A nanobody against a Staphylococcus aureus DUF3427 domain

A glutamate on a strand of the target, with an aspartate just before it in the chain, gives this site its acidic character. The target is a DUF3427 domain-containing protein from Staphylococcus aureus, and the binder is a nanobody, numbered sequentially rather than by an antibody scheme. All structures and outcomes here come from a structural model and are plausible predictions that no experiment has checked.

Target sequence: LVGTEICIRDRLYGLFTFPQLYGLYLFLEDLIELSKYNNEKYQKGKNGLILYNKYSREDFSKIFNWNKNGSSVIMGYMIRSQEMPIFITYDKHEDISDSTKYEDEFLSQDELKWFTKSNRTLKSKEVQKILSHRAKGIKMYIFVQKKDDDGIYFYYLGTAGYIEGSEKQDKMPNGSNVVTMDLALDKAVRDDIYRYITN

Starting nanobody: EVQLVESGGGLVQAGGSLRLSCAASGRTSSIYAMGWFRQAPGKERTFVARIKWSDGRTYYADSVKGRFTISRDNAKNTVYLQMNSLKPEDTAIYYCAADVSADYPTGYSYWGQGTQVTVSS

In silico complex, binder last:
């Protein structure tokens, strides 16, 4: 008789006195975890996008069948009847000058200050469509890359929604009208991705 | 499930004040933010104010900035709307709404029954 090893084996054999119950327990635990994983994946991947995977603008167009309606290059963002992809090249500038004031900026891991394209006002049809995106059934898909990466691939950060009351008429340094607003991400950005993008 | 019950509505003269309350119950741990909306007769429901539950960050419609204040009491799972300098244009049914975390679609998923606010001139 060997002390610790035999005692451990005796405990395991005691559990295996009812092997069907122990096996069923392990199987049920695995099913529960797989079900949770599949539910999260397929609910969020119904459109073919997987959180924190990298996608190009062309990848988005293929997944959402945008190429069928004529080729379009997504310059920053575009809005269609049900989708609004937003592609951000995130630049964390060490100079705290006016350039930092006029760039997209994470306010937290779950909220992002965001700018429209130039020559937009709060009255612009495009801006009004953005502000009413939920009522129109338009989903915002957020893609972010770090400027230093220079590639065509962006991390998918999930869907977001416009935060009512955050919209503000603003101007770029060159005098062009823009609209700023805050976007709430459905899920806070995972710590490693957030730190990578923002540092 | 989150249930919301508003209170504090009533009739008030222009320039007066009211304080609305909204008590949340049920799965309140899922609340990301709470908001107030209002709907005048024959009009669309419009945004009034929002407060983020975790950090207290607030947002207001331009029409109420400086007059209305949204606040929260975490211990009571209650949000308040302090309405000062009321105008006849503020007359509406005021709805409390809860924005719950992390499910599609995002936005306010739970609504109260509303409380009437009437501002006489």
């Amino acid at each position: 008789l060997v002390g610790t090893e035999i005692c451990i084996r005796d405990r395991l054999y005691g559990l295996f006195t009812f092997p069907q119950l122990y096996g069923l327990y392990l199987f049920l635990e695995d099913l529960i975890e797989l079900s949770k994983y599949n539910n999260e994946k397929y609910q969020k991947g119904k459109n073919g996008l997987i959180l924190y995977n990298k996608y190009s603008r062309e990848d988005f167009s293929k997944i959402f069948n945008w190429n069928k309606n004529g080729s379009s290059v997504i310059m920053g963002y575009m809005i269609r009847s049900q989708e609004m992809p937003i592609f951000i090249t995130y630049d964390k500038h060490e100079d705290i000058s006016d350039s930092t004031k006029y760039e997209d900026e994470f306010l937290s891991q779950d909220e992002l200050k965001w700018f429209t394209k130039s020559n937009r006002t709060l009255k612009s049809k495009e801006v009004q469509k953005i502000l009413s995106h939920r009522a129109k059934g338009i989903k915002m898909y957020i893609f972010v890359q770090k400027k230093d990466d220079d590639g065509i691939y962006f991390y998918y950060l999930g869907t977001a929604g416009y935060i009512e009351g955050s919209e503000k008429q603003d101007k770029m340094p060159n005098g062009s009208n823009v609209v700023t607003m805050d976007l709430a991400l459905d899920k806070a950005v995972r710590d490693d991705i957030y730190r990578y993008i923002t540092n | 499930e989150v249930q919301l019950v508003e209170s504090g509505g009533g009739l008030v003269q222009a320039g007066g004040s009211l304080r609305l309350s909204c008590a949340a119950s049920g799965r309140t741990s899922s609340i990301y933010a709470m908001g107030w909306f209002r709907q005048a007769p024959g009009k669309e429901r419009t945004f009034v104010a929002r407060i983020k539950w975790s950090d207290g960050r607030t947002y207001y419609a331009d029409s109420v900035k400086g007059r209305f204040t949204i606040s929260r009491d975490n211990a009571k799972n209650t949000v308040y709307l302090q309405m000062n300098s009321l105008k006849p244009e503020d007359t509406a049914i005021y709805y409390c709404a809860a924005d719950v975390s992390a499910d599609y679609p995002t936005g306010y998923s739970y609504w109260g029954q509303g409380t009437q606010v009437t501002v006489s001139s």

That acidic pair is Asp110 and Glu111. It faces the binder's Tyr32 in CDR1 and Lys52 and Arg57 in CDR2. Nearby, target residues Ile163 to Ser166 meet the binder's Phe47, Arg50 and Tyr59, while CDR3 reaches the target's Arg134, Thr159 and Asp186. Each design places substitutions in the binder and is compared with the incumbent, the best design so far.

A102G, in CDR3, is computed to be unfavorable. Ala102 only grazes the target's Asp186 and Lys187, and glycine keeps just the light touch on Asp186. So little contact changes that the cost may lie in glycine's extra backbone freedom.

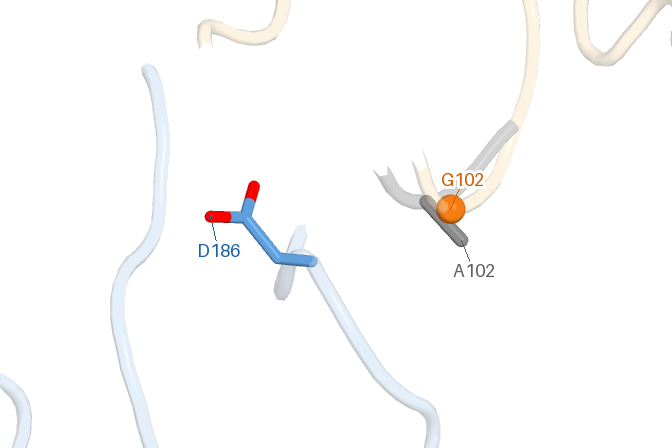
A102G beside target Asp186, with the old side chain gray, the new one orange and target residues blue. Only one of the repeated predictions is pictured each time, with dashes for its possible hydrogen bonds; the description keeps to bonds found in a majority of the models.

Y32W, in CDR1, is computed to be strongly unfavorable. Tyr32 rests against the target's Asp110 and Ala184 and hydrogen bonds to Glu111, whereas the tryptophan design has no reliable placement on the target. The larger ring, which lacks a hydroxyl, probably cannot reproduce that fit.

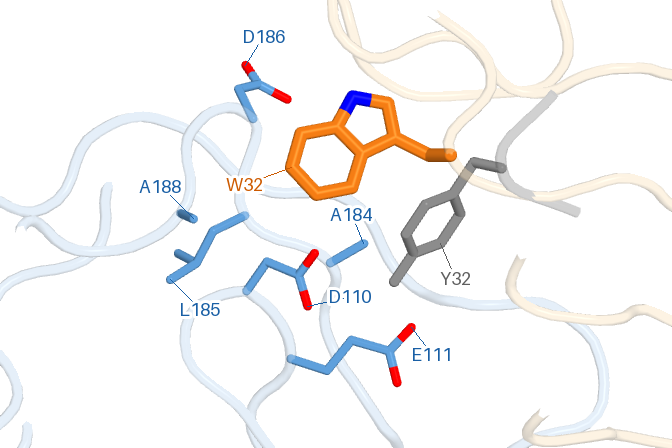
Y32W with target Asp110, Glu111 and Ala184.

Together, the CDR2 substitutions R50I and Y59F are computed to be highly unfavorable. Both original residues lie against the target's Ile163, and Tyr59 also covers Gly165, Ser166 and Asp182, hydrogen bonding to the last. The pair removes a charge and a hydroxyl, and the model no longer settles on a complex. Neither substitution can be blamed separately.

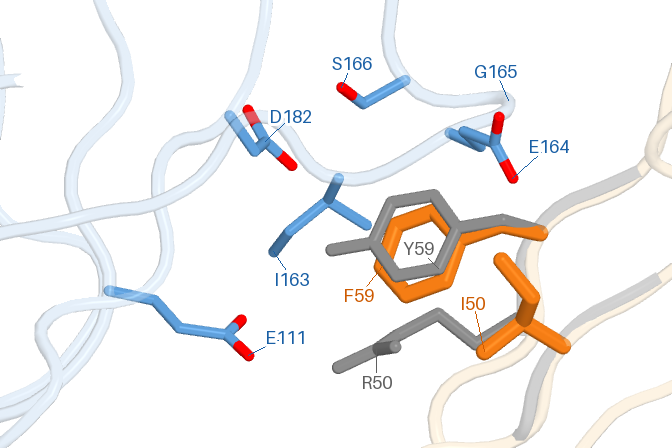
R50I and Y59F with target Ile163, Gly165, Ser166 and Asp182.

Y59E on its own is computed to be very unfavorable. The nanobody shifts, leaving Glu59 brushing the target's Ser132 and Ala135, and the binder's Tyr32 and Lys52 lose their hold on Glu111. Tyrosine's ring and hydroxyl seem to help position the whole binder, and an acid may also be repelled by Asp182.

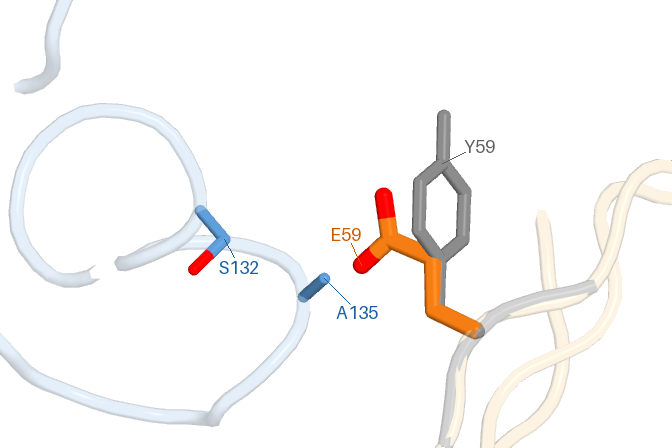
Y59E with target Ser132 and Ala135.

In CDR3, Y108R is computed to be strongly unfavorable. Tyr108 has no lasting contact with the target, yet the arginine design finds no dependable orientation. The contacts do not explain this, though the ring might support the loop's own shape.

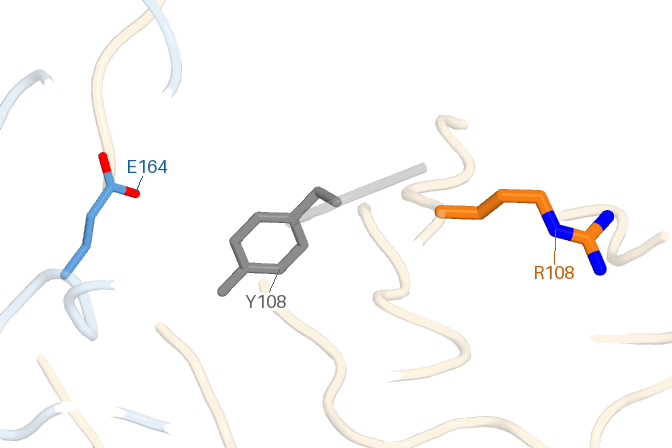
Y108R near target Glu164.

The design combining R50L with Y104F is computed to be markedly unfavorable. In the incumbent, Arg50 leans on the target's Ile163 and Tyr104 of CDR3 on Thr159. Both replacements are more hydrophobic, which might seem to suit such packing, but no convincing complex forms. The cause could lie with either or both.

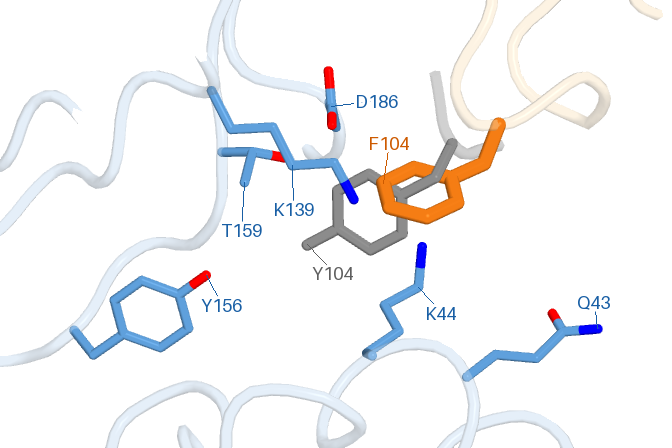
Y104F, from the design with R50L, near target Thr159 and Asp186.

Pairing Y59A with Y104T is computed to be highly unfavorable. Two rings give way to small side chains, one over the target's Ile163 to Ser166 stretch and one at Thr159, and the binder's position becomes uncertain. Losing Tyr59 could be enough, given Y59E, but this design cannot show it.

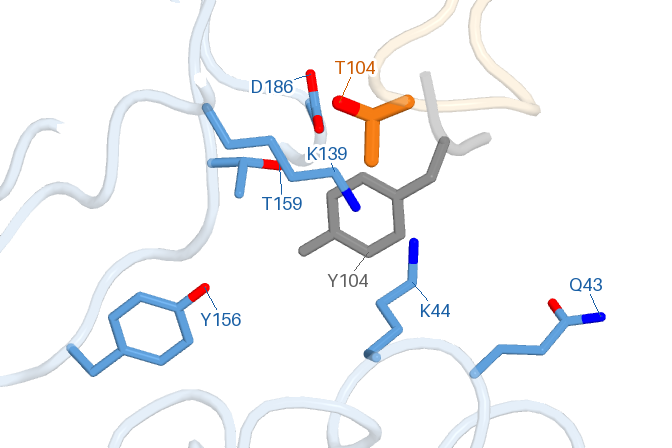
Y104T, from the design with Y59A, near target Thr159 and Asp186.

Y59D is computed to be strongly unfavorable. Aspartate is too short to cover the surface that tyrosine does and would bring negative charge toward the target's Asp182. No reliable complex emerges, so both acids fare badly in place of the ring.

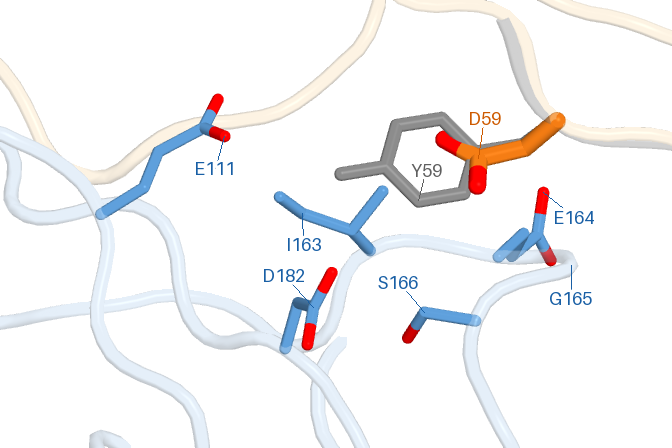
Y59D with target Ile163, Gly165, Ser166 and Asp182.

Y32F with Y104F is computed to be very unfavorable. Both rings stay and only two hydroxyls go, yet the model cannot place the binder with confidence. The hydrogen bond from Tyr32 to the target's Glu111 is a likely loss, although the two substitutions are not separated.

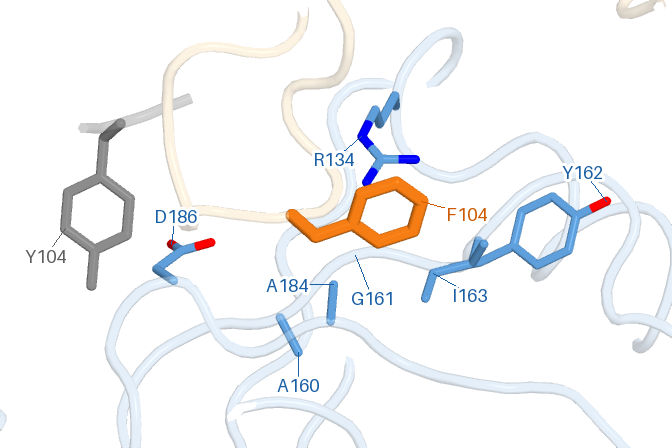
Y104F, from the design with Y32F, near target Arg134, Ile163 and Asp186.

R57M, in CDR2, is computed to be strongly unfavorable. Arg57 forms a salt bridge with the target's Glu111. Methionine offers a long, flexible chain without the charge, and the binder has no settled position, which suggests that the charge matters. The starting design is still the incumbent.

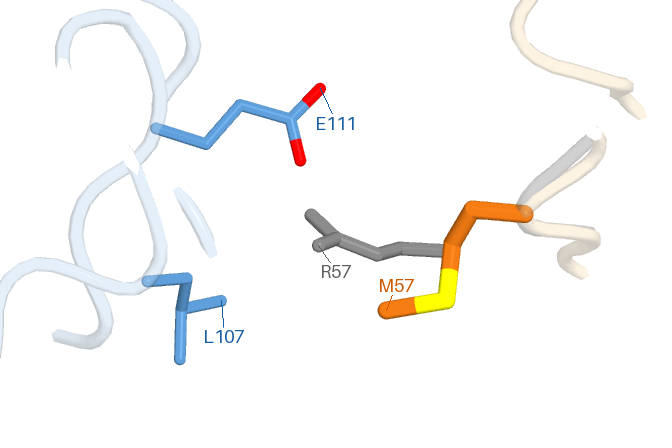
R57M with target Leu107 and Glu111.

The CDR3 pair Y104S and G107E is computed to be favorable, and this design becomes the incumbent. Tyr104's packing on the target's Thr159 gives way to a serine that skims Arg134 and Asp186. Glu107, like the glycine before it, only just reaches Arg134.

The larger changes are in their neighbors. The binder's Pro105 now packs against the target's Ala184 and Asp186, while its Thr106 gains Ile163 and gives up both Asp186 and a backbone hydrogen bond to Arg134. The gain plausibly comes from a reseated loop, and neither substitution can take sole credit.

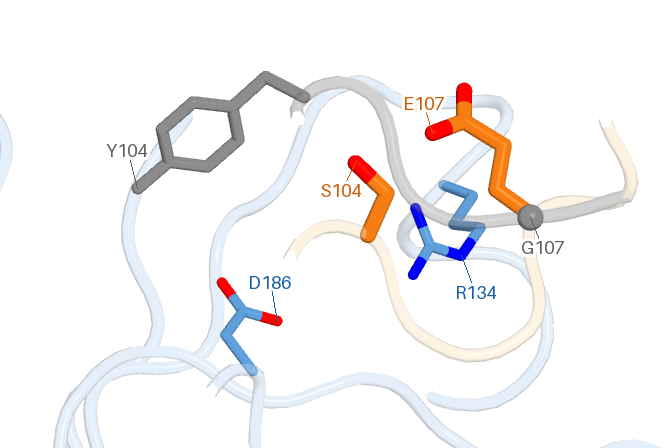
Y104S and G107E with target Arg134 and Asp186.

On this background, R50Y with S104A is computed to be highly unfavorable. Arg50 now only brushes the target's Ile163, and Ser104 is just as lightly engaged, so the contacts say little about why the complex becomes ill defined. Every design replacing Arg50 has fared badly, but always with a second substitution present.

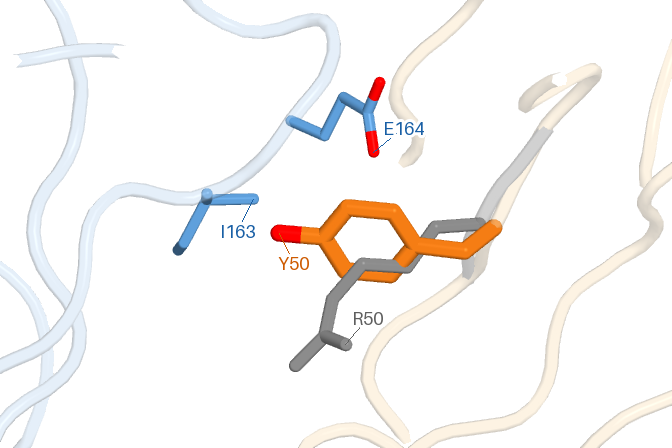
R50Y, from the design with S104A, near target Ile163 and Glu164.

Y59R is computed to be strongly unfavorable. In the incumbent, Tyr59 keeps its packing and hydrogen bonds to both Glu111 and Asp182 of the target. Arginine might seem a natural partner for two acids, but it yields no trustworthy complex. Opposite charge apparently cannot replace the flat ring and its well-placed hydroxyl.

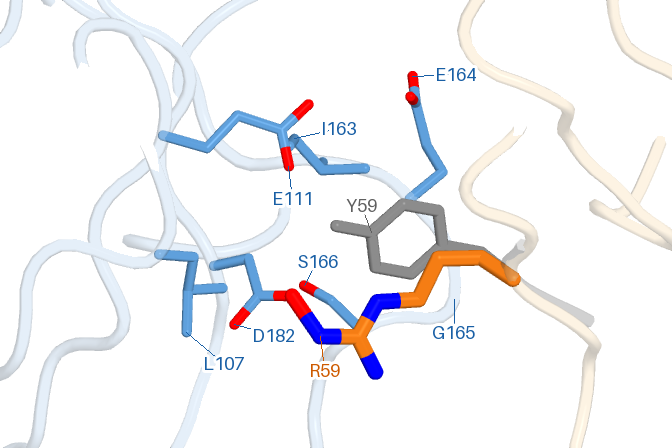
Y59R with target Glu111, Ile163, Ser166 and Asp182.

Y59L, too, is computed to be very unfavorable. Leucine still lies against the target's Gly165 and Ser166, but loses the packing on Ile163 and Asp182 and both hydrogen bonds. Hydrophobic bulk seems to do only part of tyrosine's job.

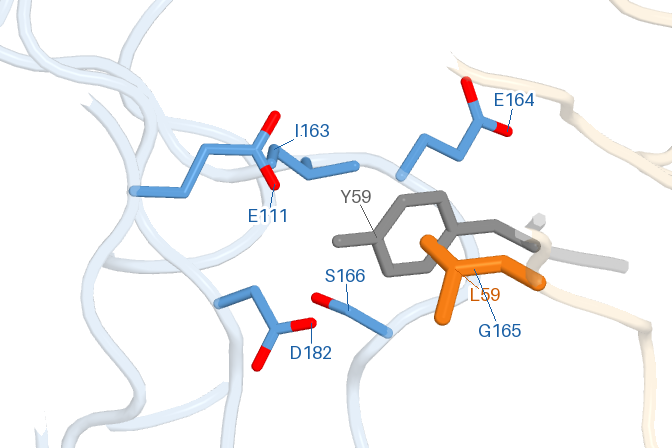
Y59L with target Glu111, Ile163, Gly165, Ser166 and Asp182.

D99V, at the base of CDR3, is computed to be favorable, and it joins Y104S and G107E in the incumbent. Neither aspartate nor valine makes a persistent contact with the target, so the contacts offer no explanation. Valine may steady the loop, or removing a negative charge may help near an acidic site.

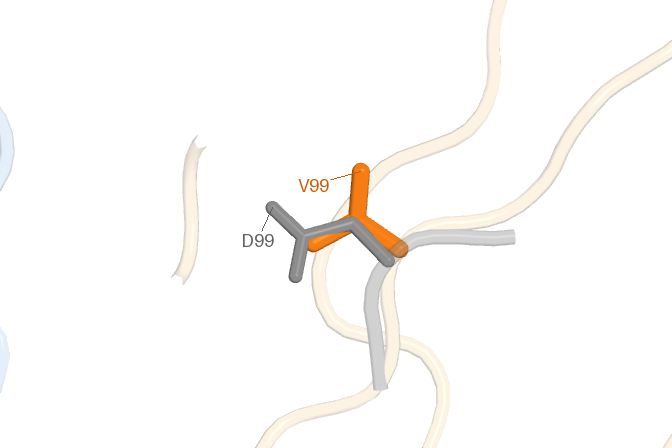
D99V, with no target residue close enough to be drawn.

R57L is computed to be unfavorable. Arg57 now packs against the target's Leu107, hydrogen bonds to Ser108 and keeps its salt bridge with Glu111, whereas leucine merely grazes Glu111. As with methionine, an uncharged side chain appears unable to supply these polar interactions. The penalty is milder than for R57M, but the backgrounds differ.

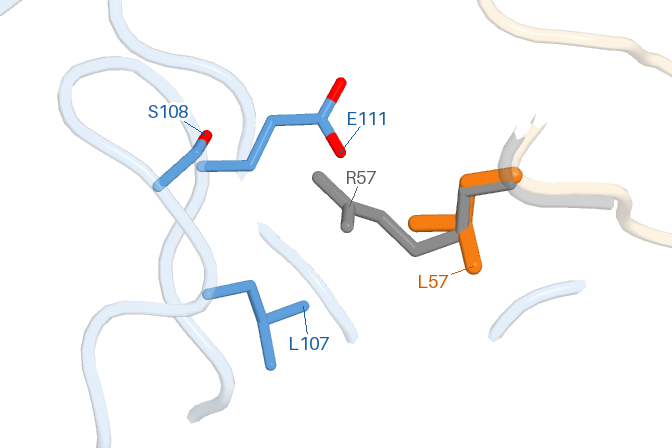
R57L with target Leu107, Ser108 and Glu111.

E107S is computed to be roughly neutral, and the incumbent keeps its glutamate. Glu107 by now packs against the target's Arg134, while serine makes only glancing contact. Since this costs little, a negative charge at position 107 appears dispensable.

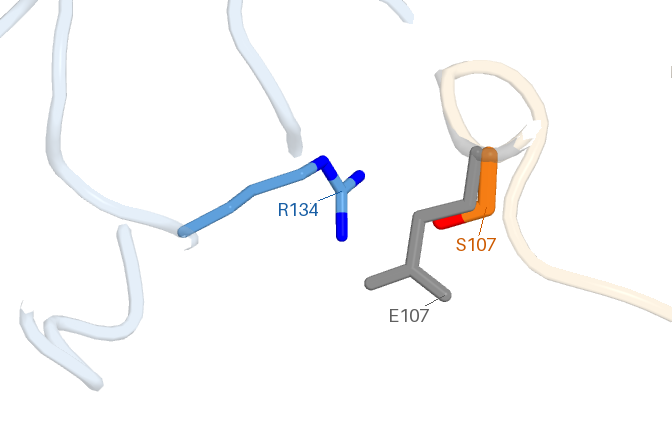
E107S with target Arg134.

T106D, in CDR3, is computed to be strongly unfavorable. Thr106 hydrogen bonds to the target's Arg134 and packs against Gly161 and Ile163. Aspartate makes a salt bridge with Arg134 and keeps Gly161, and the binder's Arg57 gains a hydrogen bond to the backbone of target Leu107. However, the Ile163 contact goes and the new charge sits close to the target's Asp186. Repulsion and lost packing probably outweigh the new bonds.

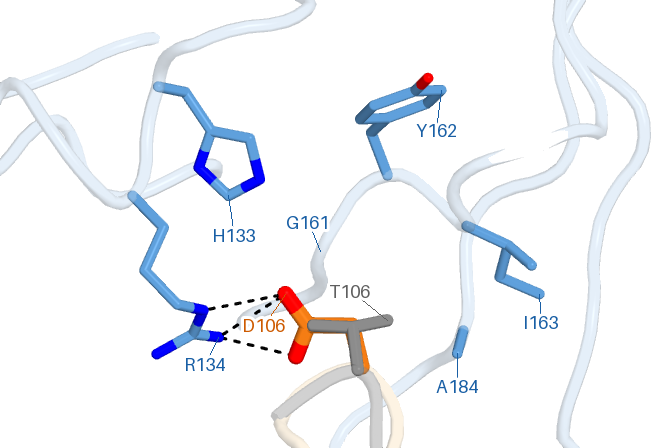
T106D with target Arg134, Gly161 and Ile163.

The best design overall carries D99V, Y104S and G107E. It is computed to be far more favorable than the start, and its interface is predicted with confidence.

Final nanobody: EVQLVESGGGLVQAGGSLRLSCAASGRTSSIYAMGWFRQAPGKERTFVARIKWSDGRTYYADSVKGRFTISRDNAKNTVYLQMNSLKPEDTAIYYCAAVVSADSPTEYSYWGQGTQVTVSS

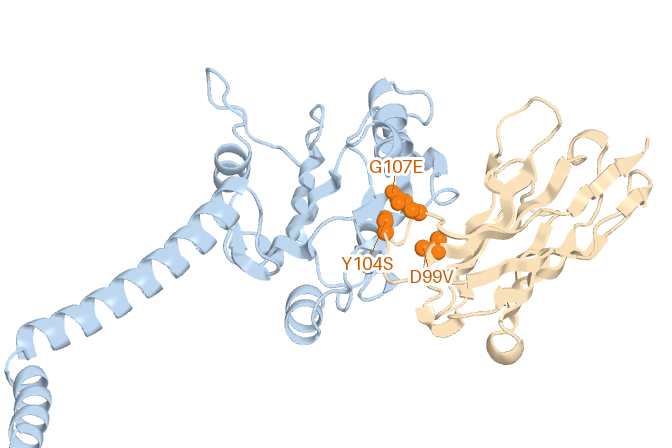
The whole final complex, with the target pale blue, the binder pale orange and the side chains that differ from the start as orange spheres.

The predictions favor a binder that meets the target's Asp110 and Glu111 with positive charges and hydrogen bond donors, here Lys52, Arg57 and Tyr32, although Lys52 is never varied. They favor tyrosine at binder position 59, with its ring across the target's Ile163, Gly165 and Ser166 and its hydroxyl at Asp182. The binder's Phe47 and Arg50 complete that patch, but their individual worth is untested.

In CDR3, the predictions favor valine at 99, alanine over glycine at 102, tyrosine at 108, and serine at 104 alongside glutamate or serine at 107. This arrangement has Pro105 against the target's Ala184 and Asp186, and a small, neutral, polar Thr106 between its Arg134 and Ile163. The changes to avoid are tryptophan at 32, hydrophobic replacements for Arg57, any of the tested replacements for Tyr59, and an acid at 106, where a salt bridge to Arg134 comes with a like charge close by.